The target is a bacterial DUF5615 domain-containing protein, and the sequence used here may cover just one domain of it. Its binding site spans helices, strands and loops, with an acidic patch, a helical face and a hydrophobic stretch of strand bordered by arginines.

Target sequence: MLPPLVADIDIAVSVIQFLRAQGVDVVAGREESWNRYEDRDILREAYAMNRFVLTHDSDFGTLAVHEGQTITGIIHLRPGNRPSSEVIANLQVLLNTEIDWTPPLIVVCESGKPPRLRRLTAIDI

The binder is a nanobody of 126 residues, with this starting sequence: DVQLVESGGGLVQAGGSLRVSCAASGRTLSNYIVGWFRQAPGKEREFVAAILWRRGRTYYADSVKGRFTISRDSAKNTVYLQMNSLKPEDTAVYYCAADDLGGFGRITASSAYDYWGQGTQVTVSS

A model of the two together, with the target as the first chain:
């Protein structure tokens, strides 16, 4: 089961509906009128809610790792700009994978590859 | 399956300007992180600049901030590094690198990048 999520505004409605049908707790940025939010603001809101950010955008990982912004977690879905059926198929793989979701964690979910994980520690930059 | 080719290196006098290019083939760079690194003789390869393709967010090493500008051209699948106010310590082989998220946003670490160009020599005379 996936942890509670904040879905970035680039996550399609059909993907959000799929996740909710699987019992995943999703706060959708497109439903929260976050179209004016910067990526930092989305991460801040997600952290305040103890939620992973679900996104296609590489900016979130860079903000967390390079700029040191505090996170609960990030799920990167790759590639972006693909049919929702392909994105859903990648999420099915993720749902069927046993993962220790202990924060802080970054997961990359990419078509045709097993999920890749990076745990952040105090010594990560 | 991504090939990167740098060009535009050369000899330039201190205070001068030069633009190097990194043309990609095999795949478009949309959604990639593209970085420039440089290596002077006898030194470690060091981070210069990076661009996050989708939103165009840029990052610079402190040593080049305000002098160098990284940019992209989606139509040409190319990244540029405009280098102004060049100094002799900027002399190095400049390498283009690309990461498709295997590096988890570690944009200054050369180990985070899976794809590398051959490099182009930039020489700044005093």
């Amino acid at each position: 089961m996936l942890p509670p999520l904040v879905a970035d505004i680039d996550i399609a409605v059909s993907v959000i509906q799929f996740l909710r049908a699987q019992g995943v707790d999703v706060v959708a940025g497109r439903e929260e009128s976050w179209n004016r939010y910067e990526d930092r603001d989305i991460l801040r809101e997600a952290y305040a809610m103890n939620r992973f950010v679900l996104t296609h955008d590489s900016d979130f990982g860079t903000l967390a790792v390079h700029e040191g912004q505090t996170i609960t977690g990030i799920i990167h879905l790759r590639p972006g700009n693909r049919p929702s059926s392909e994105v859903i198929a990648n999420l099915q793989v993720l749902l069927n994978t046993e993962i220790d979701w202990t924060p802080p964690l970054i997961v990359v979910c990419e078509s045709g590859k097993p999920p890749r994980l990076r745990r952040l520690t105090a010594i990560d930059i | 399956d991504v090939q990167l080719v740098e060009s535009g290196g050369g000899l330039v006098q201190a205070g001068g300007s030069l633009r190097v290019s990194c043309a990609a083939s095999g795949r478009t760079l949309s959604n990639y992180i593209v970085g420039w690194f440089r290596q002077a003789p006898g030194k470690e390869r060091e981070f210069v600049a990076a661009i996050l393709w989708r939103r165009g967010r840029t990052y610079y090493a402190d040593s080049v901030k305000g002098r160098f500008t990284i940019s992209r051209d989606s139509a040409k699948n190319t990244v540029y590094l405009q280098m102004n106010s060049l100094k002799p310590e900027d002399t190095a082989v400049y390498y283009c690198a690309a990461d498709d998220l295997g590096g988890f946003g570690r944009i200054t670490a050369s180990s985070a990048y899976d794809y590398w160009g051959q490099g182009t020599q930039v020489t700044v005379s005093s």

Numbering runs sequentially along each chain and follows no antibody scheme. Every structure and binding outcome described here is computed, not measured.

In the starting model, the binder's CDR2 meets the acidic patch at target D10, D39 and D57. CDR2 and CDR3 share the helical face at target T62 and H66, CDR3 covers the strands around target I106 and V108, and CDR1 lies by target S58 and R78. Each candidate is compared with the reference, the best design so far.

In our computational screen, F104P is predicted to weaken binding greatly. Binder F104, in CDR3, rests against target I106, V108, R116, L117 and R118, whereas the proline variant cannot be placed reliably on the target. Proline removes the aromatic ring and restricts the backbone, and either effect could spoil the fit. The starting design remains the reference.

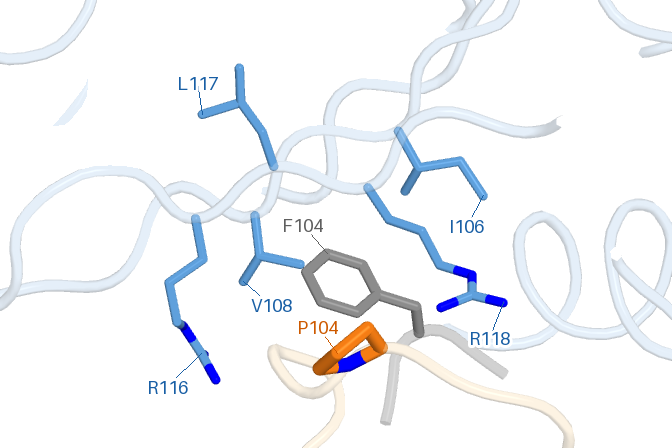
F104P is laid onto the earlier pose, with the old side chain gray, the new one orange and target I106, V108, R116, L117 and R118 blue. Dashes in these pictures mark polar contacts in a single prediction; some don't hold up in repeat predictions, and the text doesn't count them.

With R57L+G102R, the binder is expected to bind far less tightly. Binder R57, in CDR2, sits near the like charge of target R40, while G102, in CDR3, only brushes target R116. Leucine would remove one possible repulsion, but the new arginine may create another and crowd the loop. No dependable complex emerges to separate these effects, and both mutations are discarded.

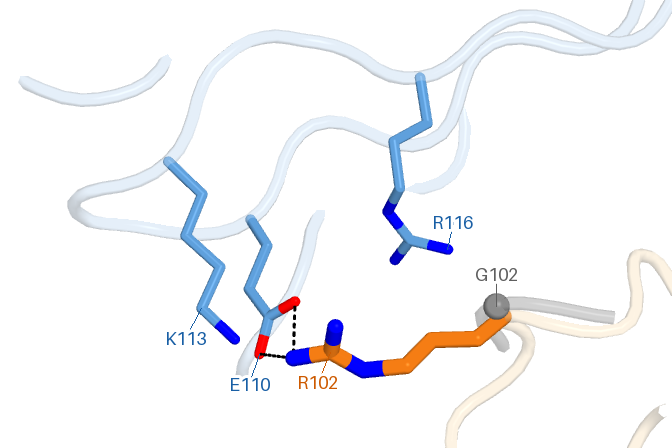
G102R is shown with target E110, K113 and R116.

The binder is altered by R55Y+Y59F, and its predicted grip is thereby greatly loosened. In the reference's CDR2, R55 forms salt bridges with target D39 and D57, and Y59 hydrogen-bonds to target E67. The pair removes a positive charge and a hydroxyl, plausibly sacrificing both kinds of interaction. The variant's placement is uncertain, however, and neither mutation can be blamed alone. Neither is kept.

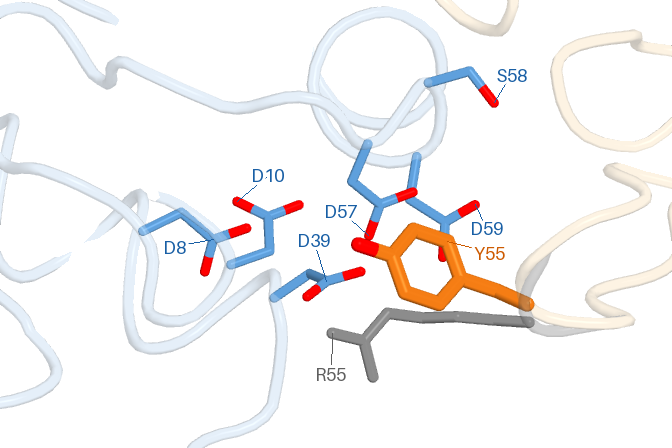
R55Y is laid onto the earlier pose beside target D8, D10, D39, D57, S58 and D59.

Computational scoring of I107M places it far below the reference. Binder I107, in CDR3, nestles against target T62 and H66, but with methionine the model settles on no clear binding mode. Both side chains are hydrophobic, which suggests that the helical face prefers the compact, branched shape of isoleucine to a longer, more flexible chain. Isoleucine stays.

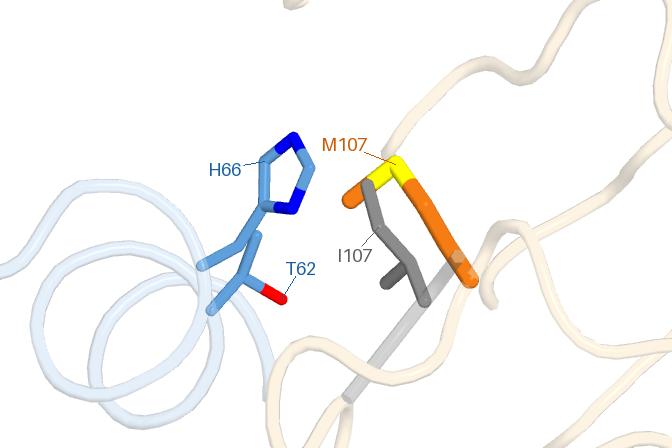
I107M is shown with target T62 and H66.

The N31D+Y32E form of the binder is predicted to grip the target much more tightly. Previously, N31 in CDR1 made a backbone hydrogen bond with target R78, and Y32 had no lasting contact. Now binder E32 forms a salt bridge with that arginine, while D31 only grazes target H56, S58, R78 and P79. In CDR2, R54 gains contact with target H56, and R55 adds salt bridges to target D8 and D10.

Placing negative charge beside the target's arginine may therefore help seat the neighbouring loop as well. The credit belongs to the pair, which is carried forward in the new reference.

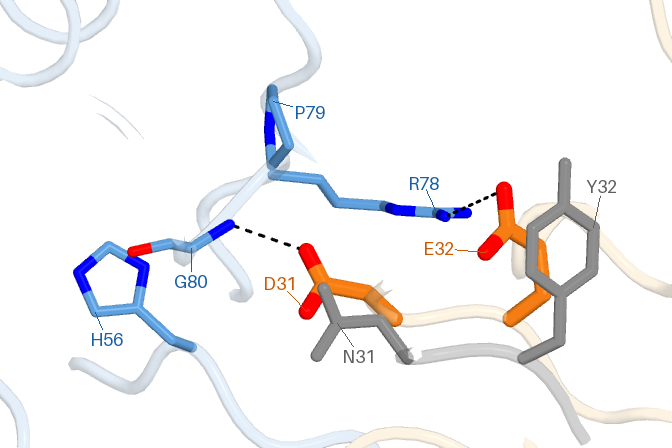
N31D+Y32E is shown with target H56, R78, P79 and G80.

The screen predicts that R106N weakens binding sharply. Binder R106, in CDR3, leans on target V65 and R118 despite sharing the latter's charge, and the shorter asparagine scarcely reaches either. Binder L101 also trades contact with target H76 for target R116. The packing supplied by the long arginine apparently outweighs any repulsion, and the reference is unchanged.

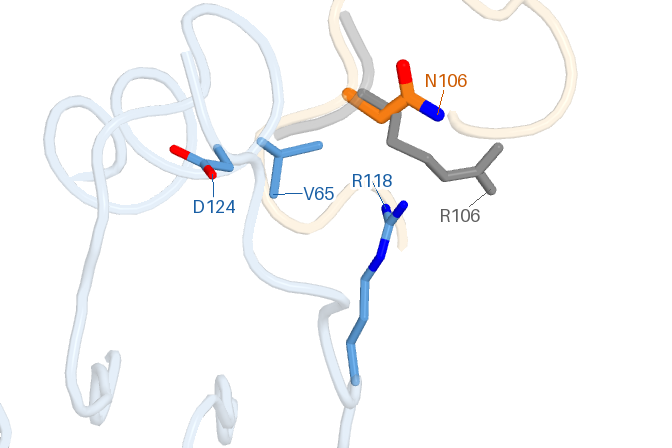
R106N is shown with target V65, R118 and D124.

With Y59Q, the binder is expected to bind much less tightly. Binder Y59 lies across target T62, H66 and E67 and hydrogen-bonds to the glutamate. Glutamine can also form hydrogen bonds, yet this variant yields no trustworthy complex. The broad ring probably matters for covering the helix, and tyrosine is retained.

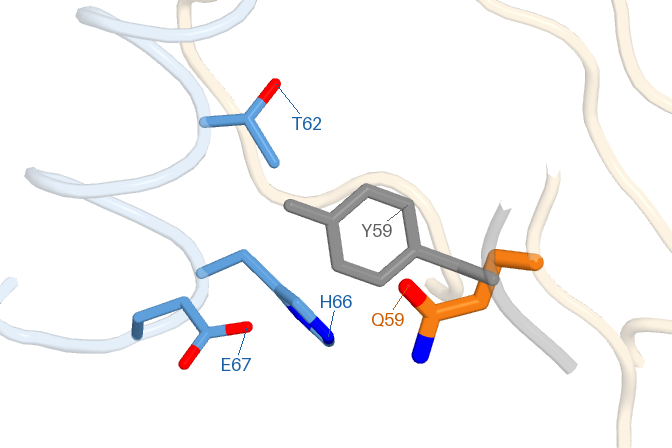
Y59Q is shown with target T62, H66 and E67.

Altering the binder by I33L loosens its modelled grip severely. Binder I33, in CDR1, touches target S58, whereas the leucine variant has no well-defined position on the target. These side chains are isomers, so branching may matter for the local fit or the loop's shape. The contacts alone do not explain so large a loss, and the mutation is dropped.

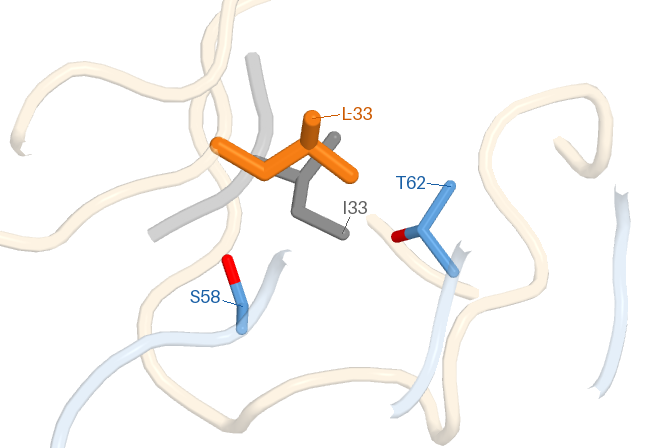
I33L is shown with target S58 and T62.

Scoring of D31N+F104T puts its predicted binding far below that of the reference. Binder D31 makes only glancing contacts here, while F104 covers the strand surface around target I106 and V108. A small, polar threonine would probably leave much of that surface bare. The new contacts cannot be assigned, and the lost charge at binder position 31 may contribute too. The pair is set aside.

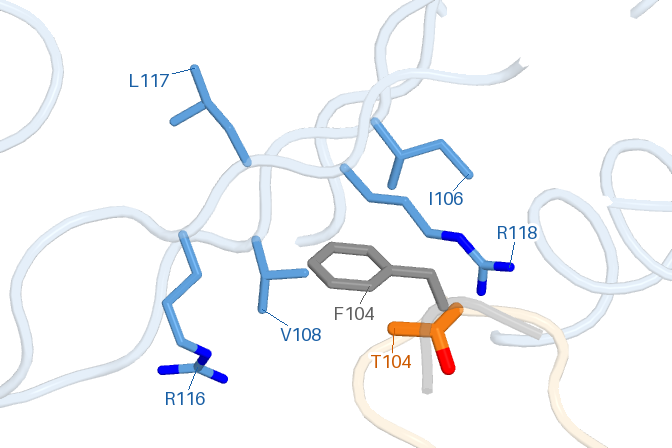
F104T is shown with target I106, V108, R116, L117 and R118.

The D31N+I107M form is modelled as gripping the target far less tightly. Where binder D31 made light contact, N31 presses against target H56 and D57 and forms backbone hydrogen bonds with target S58. Binder M107 still meets target T62 and H66. Elsewhere, however, the salt bridges from binder E32 to target R78 and from binder R55 to target D10 disappear, as does the contact of binder R54 with target H56.

A mutated residue can thus gain contacts while the interface as a whole suffers. Since I107M was already unfavorable alone, the cost of D31N remains unknown. Neither is adopted.

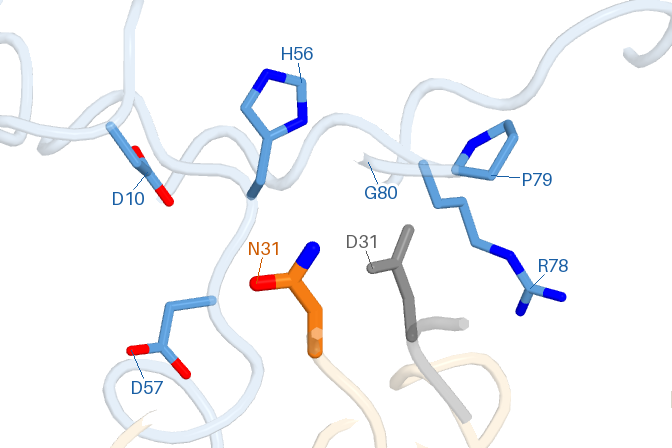
D31N is shown with target D10, H56, D57, R78, P79 and G80.

In the screen, L52Y+F104Y is predicted to weaken binding greatly. Binder L52, in CDR2, fits against target D59 and T62, where tyrosine may be too bulky. At binder position 104, tyrosine preserves the ring but brings a hydroxyl to a largely nonpolar contact. Either could explain why no reliable complex is found, and the reference stands.

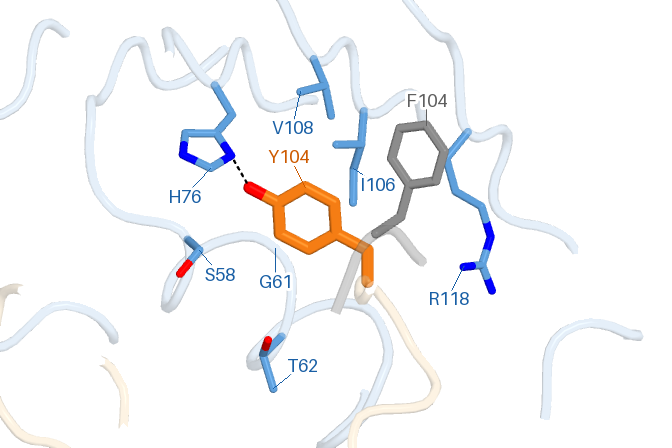
F104Y is shown with target S58, G61, T62, H76, I106, V108 and R118.

With L101F+F104R, the binder is expected to hold on far less tightly. Binder L101, in CDR3, contacts target H76, R78 and V108, next to the surface covered by binder F104. A larger ring at position 101 could crowd this region, and arginine at 104 would bring positive charge toward target R116 and R118. The variant's arrangement is too uncertain to distinguish these explanations, and it is discarded.

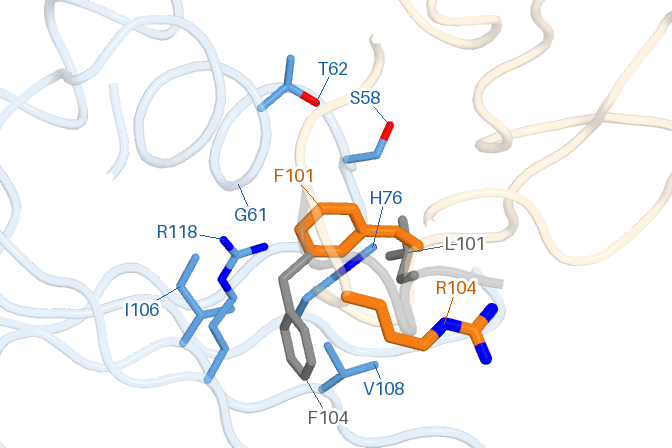
L101F+F104R is shown with target S58, G61, T62, H76, I106, V108 and R118.

The binder is altered by Y59N, which greatly loosens its computed grip. No convincing binding mode replaces the one in which tyrosine spans target T62, H66 and E67. Asparagine, like glutamine, offers an amide in place of an aromatic ring, reinforcing the inference that polarity alone is insufficient here. Tyrosine again stays.

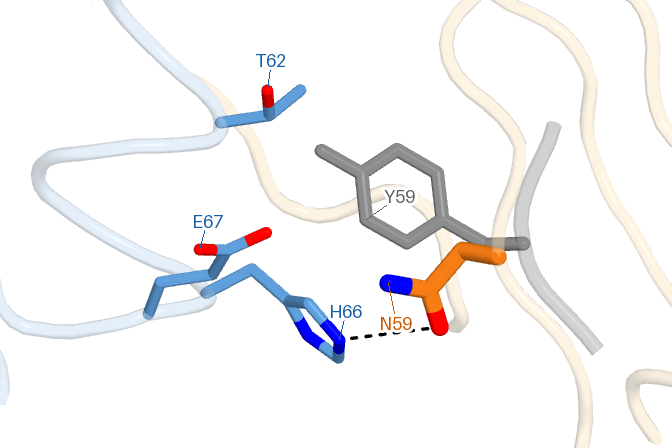
Y59N is shown with target T62, H66 and E67.

Computational scoring places D100L far below the reference. Binder D100, in CDR3, lies near the like charge of target E110, but also makes a salt bridge with target R78 and a backbone hydrogen bond with target R116. Leucine offers only a backbone hydrogen bond with target R78.

Although binder D99 gains a similar bond, binder E32 loses its salt bridge, and binder L101 loses its packing against target H76 and R78. The aspartate seems to support a wider network around the target's arginine, and it is retained.

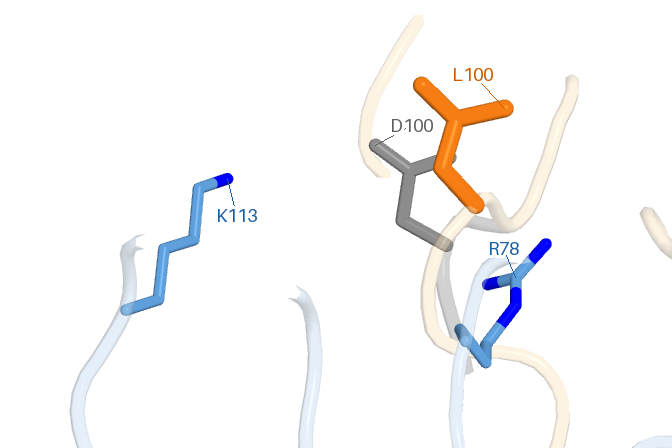
D100L is shown with target R78 and K113.

The L101G form of the binder is predicted to grip the target much more tightly. Leucine rested against target H76, R78 and V108, whereas glycine merely skims target R78, V108 and R116. Meanwhile binder S30, in CDR1, gains contact with target N81.

These changes do not readily account for so large a gain. Removing the side chain may relieve crowding, or glycine may permit a backbone shape that seats the surrounding loops better. This candidate becomes the reference.

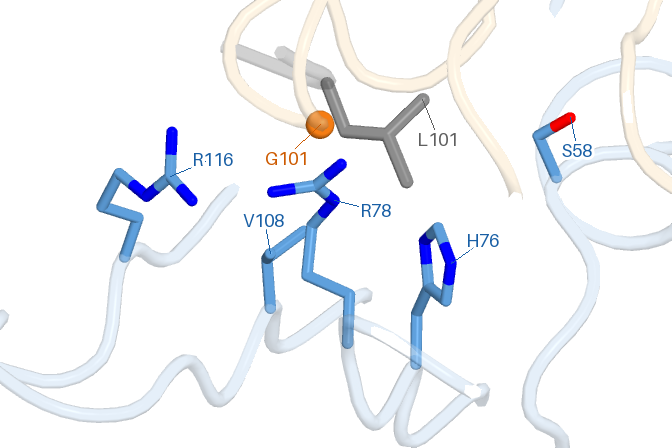
L101G is shown with target S58, H76, R78, V108 and R116.

Our screen predicts that D31N+F104D weakens binding severely. In the present reference, binder D31 forms a salt bridge with target R78, a hydrogen bond with target H76 and a backbone hydrogen bond with target S58. Asparagine cannot supply that salt bridge, and aspartate at binder position 104 would put a small, charged group where a ring covered target I106 and V108. Both mutations plausibly hurt, but the variant cannot be positioned with confidence. Neither is carried forward.

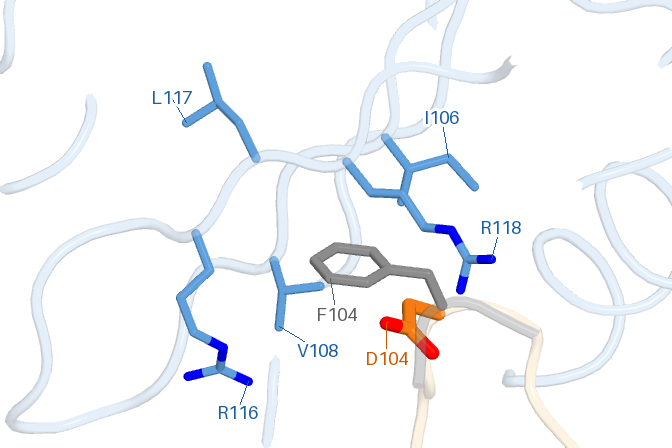
F104D is shown with target I106, V108, R116, L117 and R118.

The best design overall carries N31D+Y32E+L101G. Its interface is modelled with confidence, and its predicted binding is far better than that of the starting nanobody.

Final sequence: DVQLVESGGGLVQAGGSLRVSCAASGRTLSDEIVGWFRQAPGKEREFVAAILWRRGRTYYADSVKGRFTISRDSAKNTVYLQMNSLKPEDTAVYYCAADDGGGFGRITASSAYDYWGQGTQVTVSS

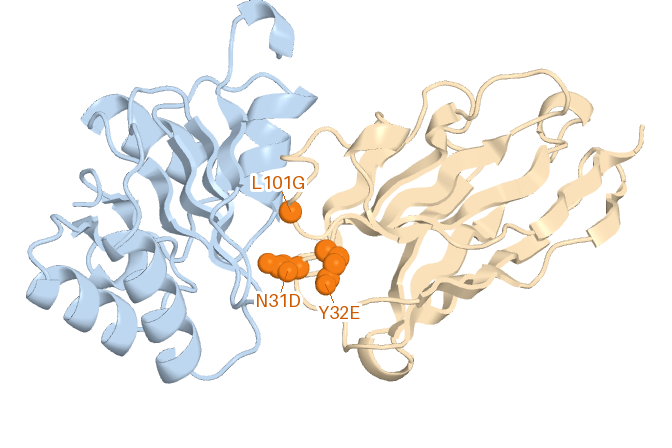
The whole final complex shows the target in pale blue and the binder in pale orange, with N31D+Y32E+L101G marked by orange spheres.

Against this target, the predictions favor complementary charge in two regions. Acidic residues at binder positions 31 and 32 pair with target R78, and binder D100 pairs with target K113 and R116 in the final model. In the other region, binder arginines 54, 55 and 57 engage the acidic patch of target D8, D10, D39, D57 and D59.

The predictions also favor particular shapes: phenylalanine at binder position 104 over the hydrophobic strands, and tyrosine at 59 with isoleucine at 107 on the helical face. Isoleucine is preferred at 33, a long arginine at 106 and glycine at 101. Binder L52 contacts the helix too, although its role, like those of the CDR2 arginines, is not tested in isolation.

The models argue against replacing the aromatic anchors with small or polar residues, and against assuming that similar hydrophobic side chains are interchangeable. They also discourage removing a charge merely because a like charge lies nearby, since the same residue may provide packing or salt bridges worth more than the repulsion costs.